Designing a minibinder against a transglycosylase SLT domain-containing protein

The target is a transglycosylase SLT domain-containing protein.

Target sequence: MITWKAFILALIMQESGGNDRAIGDNGASHGPLQIQEACLIDANQWRKANGLSQFKFPDDCYDRNKSEAILIAYLHRYATEERLGRVPTIEDYARIWNGGPNGYKKQATVKYWSKLEKRLRVK

Starting binder: MKKKISAIILLIILMIELIIGLKAFEKMKKNGADEEIVSEYQGRLLRVEMKIYTFVEKQEEKEKKK

All structures and binding outcomes here are computer predictions, not measurements.

Q: What follows from E40W, Q42Y, E49L and E61N in binder helix 2? In order, the old residues touch target V87; M1, I2 and I90; W4; and R47, L52 and S53.

A: The variant ranks far lower than the start, which remains the working design. It has no reliable pose, so contacts cannot explain the drop.

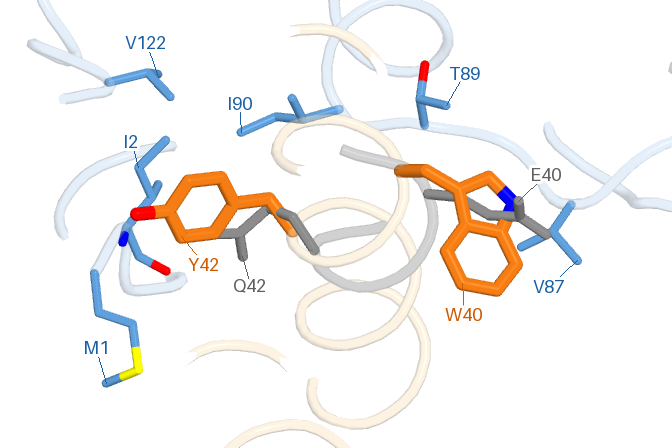
Binder edits Q42Y and E40W near target M1, I2, V87 and I90, with old side chains gray, new ones orange and target residues blue. The close-ups each come from a single predicted structure, whose polar contacts are dashed; the discussion ignores those that don't recur across predictions.

Q: How do Q42P, R44E, L46F and K58H fare? Q42 hydrogen-bonds to the target's I2 backbone, while R44 touches its V87, L46 its T3, W4, I90 and Y93, and K58 its N50 and L52.

A: They underperform badly in silico and are dropped. No clear pose emerges; proline may disrupt helix 2.

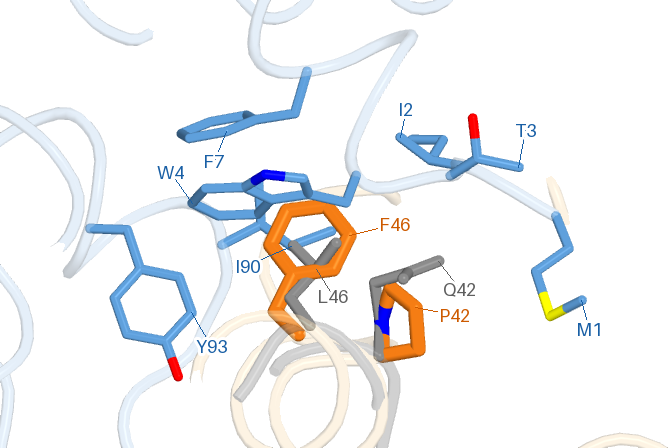
L46F and Q42P near target I2, W4, I90 and Y93.

Q: What about G43L, R44N, E49D and E57K? G43's backbone hydrogen-bonds to target Y93, R44 touches target V87, E49 bonds to the target's W4 backbone, and E57 forms a salt bridge with target R47.

A: This variant ranks far lower, with no dependable pose. Leucine may crowd a spot that fits glycine, and lysine could repel the target's arginine.

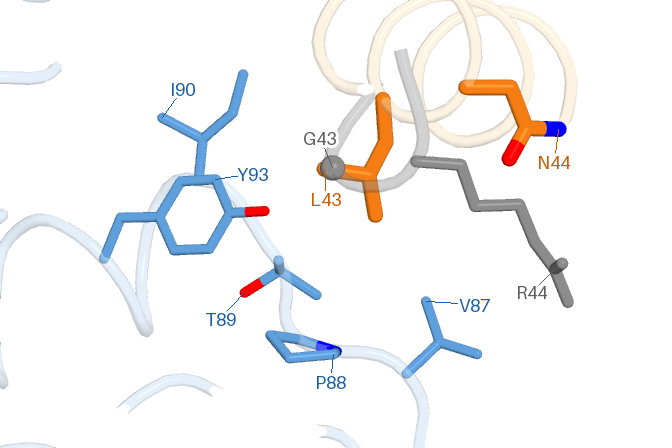
G43L and R44N near target V87, I90 and Y93.

Q: Binder F25, in helix 1, and L45 rest against target M1, while E57 pairs with target R47. What do F25V, L45R and E57F do?

A: They rank far below the working design. The pose is uncertain, though phenylalanine could not supply the salt bridge.

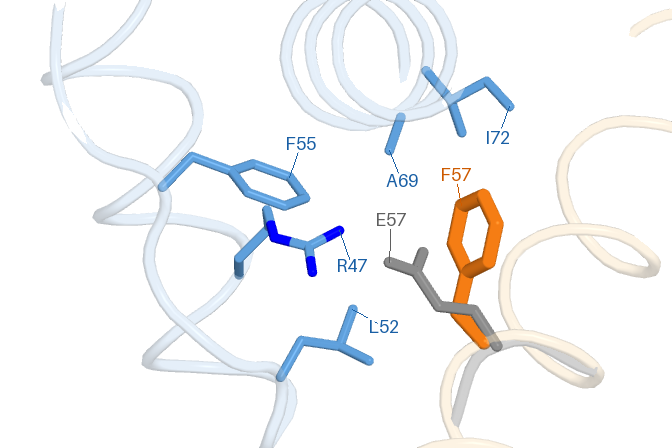
E57F near target R47, L52 and F55.

Q: What comes of E49D, K51Q and E61R? E49 bonds to the target's W4 backbone, K51 grazes target H76, and E61 pairs with target R47 and hydrogen-bonds to target S53.

A: The variant ranks lower and is set aside. D49 loses the backbone bond, Q51 still grazes H76, and R61 trades its partner's salt bridge and S53 bonds for a bond to the target's G51 backbone. The lost polar contacts probably outweigh the new one.

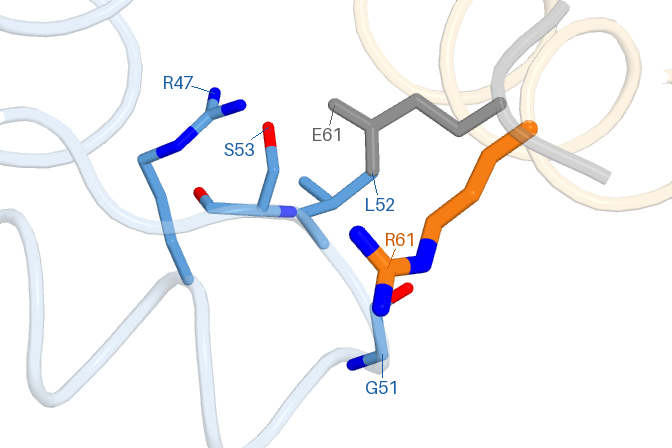
E61R near target R47, G51, L52 and S53.

Q: How does the binder take F25L, R44V, E49M and E61Q? The old residues meet target M1, V87, W4, and R47, L52 and S53, respectively.

A: It underperforms by a wide margin in silico. Binder L25 and L45 leave target M1, V44 only brushes V87, and M49 lacks the backbone bond. Neutral Q61 keeps the S53 bonds without the salt bridge. Losses at both ends of the interface may add up.

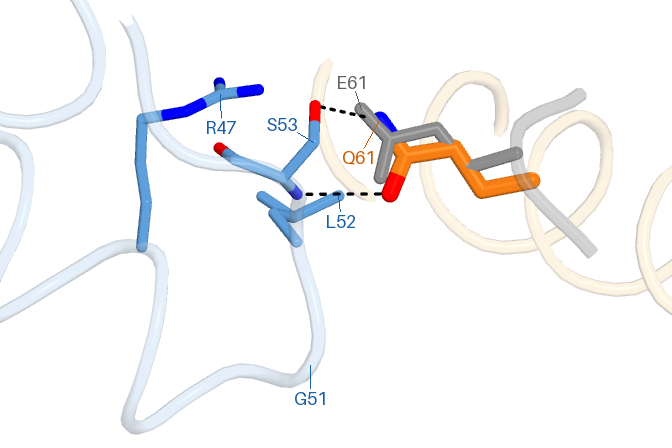
E61Q near target R47, L52 and S53.

Q: And F25L, Q42E, L46K and E49H? F25 and Q42 touch target M1, Q42 and E49 bond to the target's I2 and W4 backbones, and L46 lies against target T3, W4, I90 and Y93.

A: These rank lower, so the start stays. L25 leaves M1 and E42 loses the I2 bond, although H49 bonds to W4. K46 still reaches W4, I90 and Y93, but its charge probably suits that hydrophobic patch poorly.

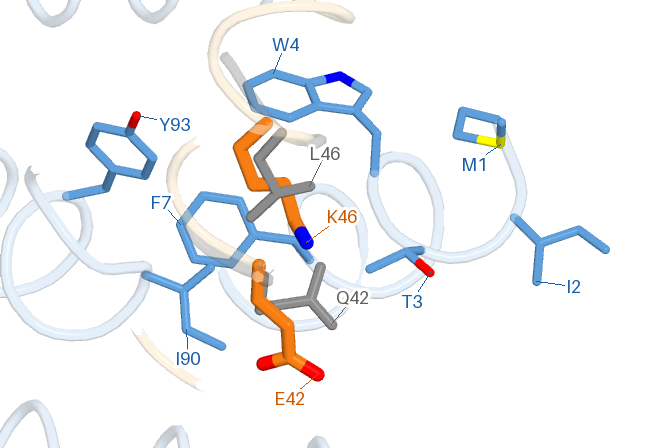
L46K and Q42E near target I2, W4, I90 and Y93.

Q: What happens with E40Y, E49R and T54Y? E40 touches target V87, E49 bonds to target W4, and T54 touches target W46 and bonds to target H76.

A: The variant ranks much lower and cannot be placed with confidence. All the new side chains are larger, so crowding is possible.

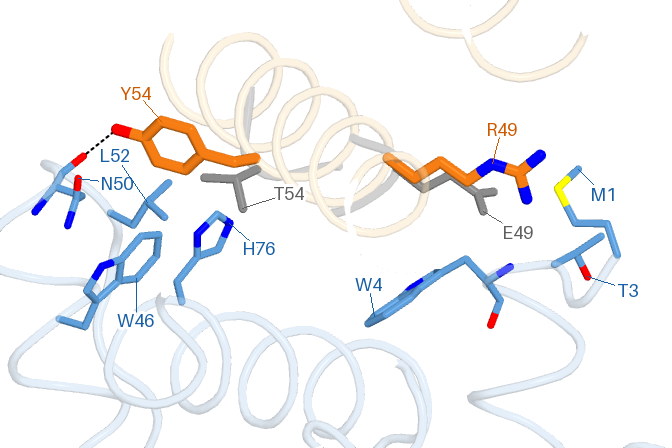
T54Y and E49R near target W4, W46 and H76.

Q: Where do E40Q, L46V and E57D lead? E40 touches target V87, L46 meets target T3, W4, I90 and Y93, and E57 pairs with target R47.

A: This variant outperforms the start in silico and becomes the working design. Q40 keeps V87, V46 keeps all but T3, and D57 keeps the salt bridge. Shorter side chains may seat the helix better with the same chemistry, but the contacts show no clear cause.

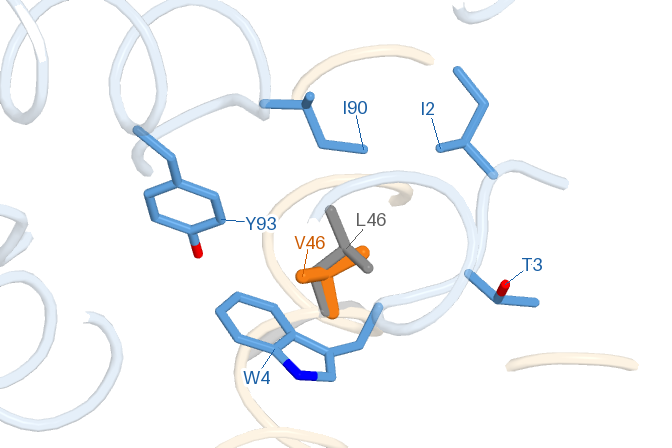
L46V near target T3, W4, I90 and Y93.

Q: Binder Q42 and E49 bond to the target's I2 and W4 backbones, and V46 meets its W4, I90 and Y93. What do Q42G, V46L and E49M bring?

A: The result ranks far lower and is discarded. L46 touches the same residues as valine, but both backbone bonds vanish, which probably loosens the hold on the target's N-terminus.

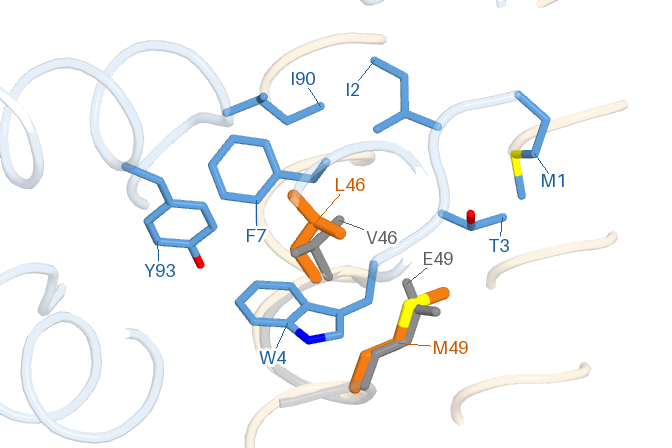
V46L and E49M near target T3, W4, I90 and Y93.

Q: How do Q42W, Y53V and E61W compare? Q42 bonds to target I2, Y53 lies along target W4, E68 and I72, and E61 engages target R47 and S53.

A: They underperform heavily in silico. W42 finds target T3 and L120, but binder helix 1 loses target M1. V53 keeps only I72, and W61 makes no polar bonds. Added bulk apparently cannot replace what is lost.

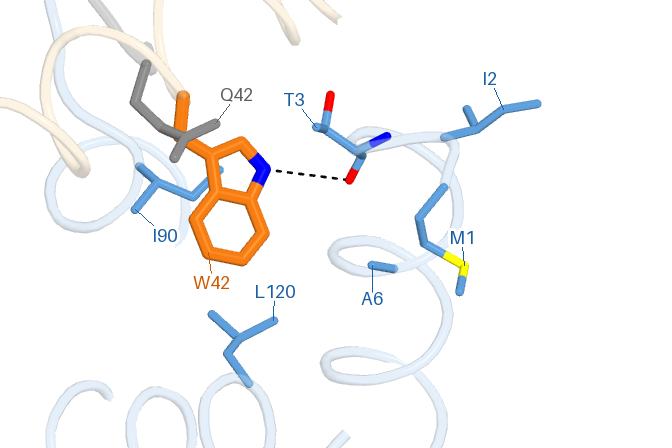
Q42W near target M1, T3, I90 and L120.

Q: What about E26L, R44T, M50K and K58S? E26, in helix 1, grazes target M1, and R44 target V87 and P88. M50 nestles among target W4, I72, L75 and Y93, and K58 bonds to the target's N50 backbone.

A: The variant ranks far lower, without a trustworthy pose. Placing lysine in methionine's hydrophobic pocket is a plausible cause.

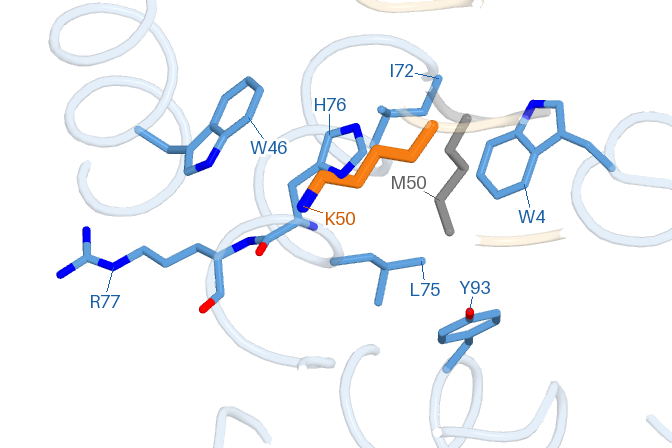
M50K, laid onto the working design's pose, near target W4, I72, L75 and Y93.

Q: What follows from S39N, V46S and E61D? S39 brushes target T89, V46 meets target W4, I90 and Y93, and E61 engages target R47, L52 and S53.

A: They rank well below the working design. N39 changes little, and D61 keeps the polar bonds while losing L52. S46 hardly reaches its patch, suggesting that serine is too small and polar there.

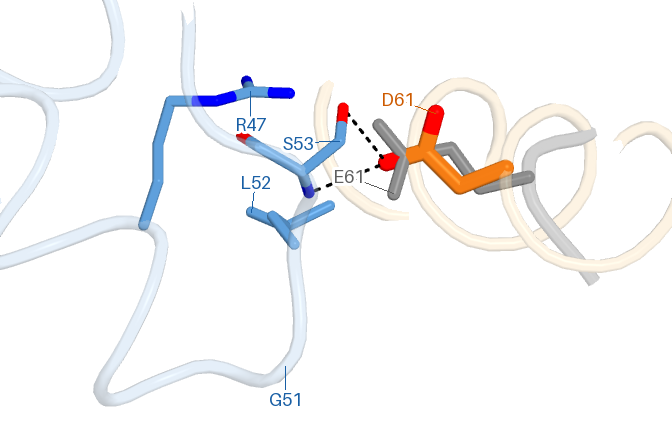
E61D near target R47, L52 and S53.

Q: Helix 1 residues L22 and F25 touch target M1, T54 meets target W46 and H76, and E61 engages target R47 and S53. How do L22M, F25V, T54N and E61T fare?

A: The variant underperforms sharply in silico. The first three keep their contacts, but T61 retains only target L52, and binder Q42 loses its bond to target I2. Those missing bonds likely contribute.

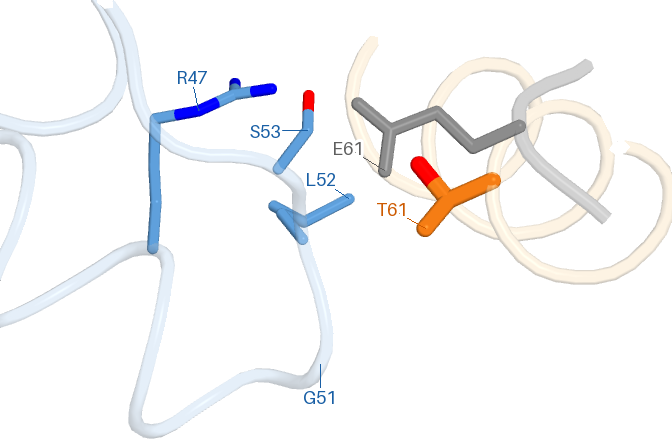
E61T near target R47, L52 and S53.

Q: What do R44M, R47E, E49L and E61K do? Binder R44 grazes target V87, binder R47 and E49 bond to the target's A79 and W4 backbones, and E61 pairs with the target's own R47.

A: They rank far lower, and no pose is convincing. Two charge reversals and a leucine that cannot hydrogen-bond through its side chain are all suspects.

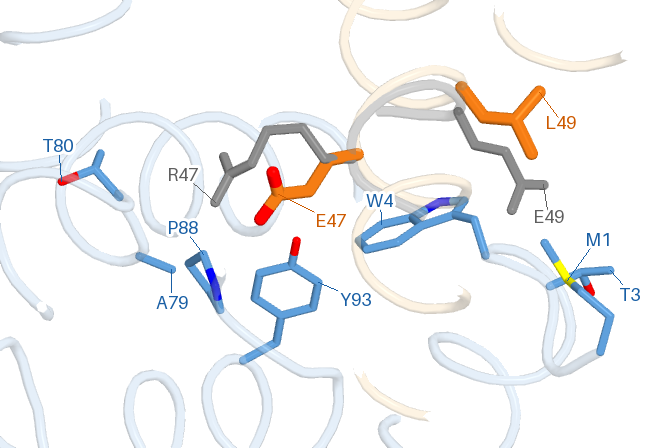
R47E and E49L, laid onto the working design's pose, near target W4, A79 and Y93.

Q: What comes of Q42N, L45V, E49Q and Y53L? Q42 and E49 bond to the target's I2 and W4 backbones, L45 touches its M1, and Y53 its W4, E68 and I72.

A: The variant ranks higher and takes over as the working design. N42 and Q49 preserve both backbone bonds, V45 keeps M1, L53 keeps W4 and I72, and binder V46 gains target T3. Trimming bulk and charge while holding these contacts may improve the fit, though no edit is tested alone.

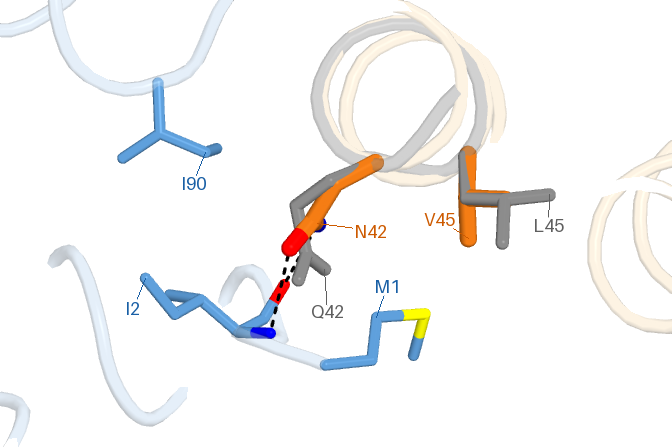
Q42N and L45V near target M1, I2 and I90.

Q: How about R44L, Q49T, M50F and L53S? R44 touches target V87, Q49 bonds to target W4, M50 meets target W4, I72, L75 and Y93, and L53 covers target W4 and I72.

A: These underperform greatly in silico. T49 keeps the bond and F50 adds target H76, but L44 loses V87, S53 loses I72, and binder N42 loses its bond to target I2. The rigid phenyl ring may shift the helix.

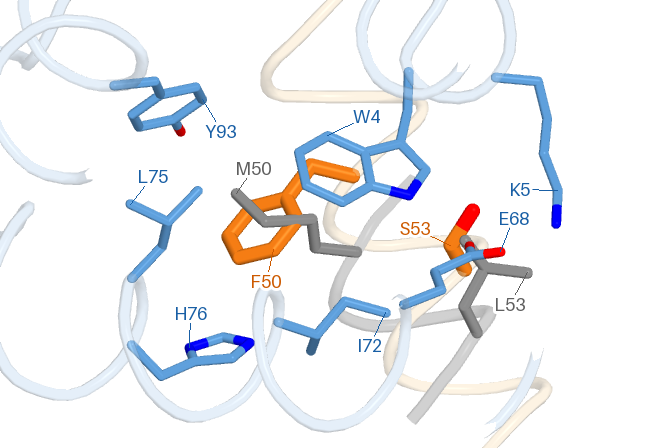
M50F and L53S near target W4, I72, H76 and Y93.

Q: What happens with E36D, V46Y, R47V and D57L? E36 grazes target R86 and T89, V46 fills the patch at target W4, binder R47 bonds to target A79, and D57 pairs with target R47.

A: The variant ranks far lower and has no settled pose. Tyrosine may overfill the patch, and leucine cannot form the salt bridge.

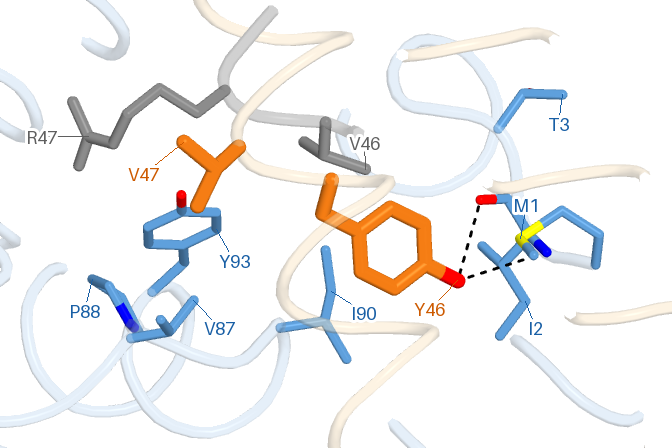
V46Y and R47V near target T3, I90 and Y93.

Q: Binder L22 touches target M1, N42 meets target M1 and I2, and M50 sits among target W4, I72, L75 and Y93. Where do L22F, N42Q and M50V lead?

A: They rank much lower and are dropped. F22 keeps M1 and Q42 keeps I2, but V50 touches only W4 and H76, and binder G43 loses its bond to target Y93. Valine seems too short for this pocket.

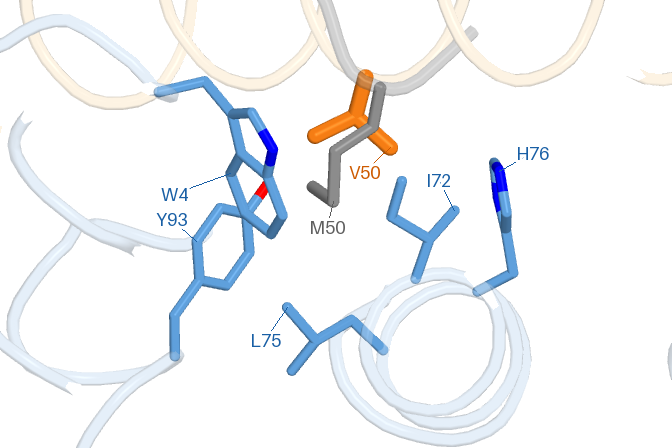
M50V near target W4, I72, L75, H76 and Y93.

The best design carries E40Q, Q42N, L45V, L46V, E49Q, Y53L and E57D. It ranks far higher than the start, with a confidently predicted interface.

Final binder: MKKKISAIILLIILMIELIIGLKAFEKMKKNGADEEIVSQYNGRVVRVQMKILTFVDKQEEKEKKK

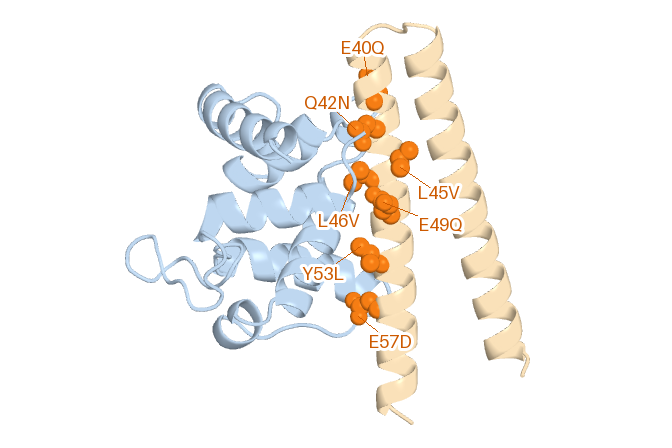
The final complex, with the target pale blue, the binder pale orange and changed side chains as orange spheres.

The predictions favor a binder whose helix 2 lays moderately sized hydrophobic residues across the target's W4, I72, L75, I90 and Y93: valine at 46, methionine at 50 and leucine at 53, with glycine at 43. At the target's N-terminus, they favor amides at binder 42 and 49 that bond to the I2 and W4 backbones, while binder L22, F25 and V45 cover M1. Further along, binder T54 bonds to target H76, and the acids D57 and E61 pair with target R47, with E61 also bonding to target S53.

The predictions count against charged or aromatic residues at binder 46 and 50, side chains too short to fill those sites, and loss of the acids or backbone bonds. Since edits always come in groups, these preferences are inferences.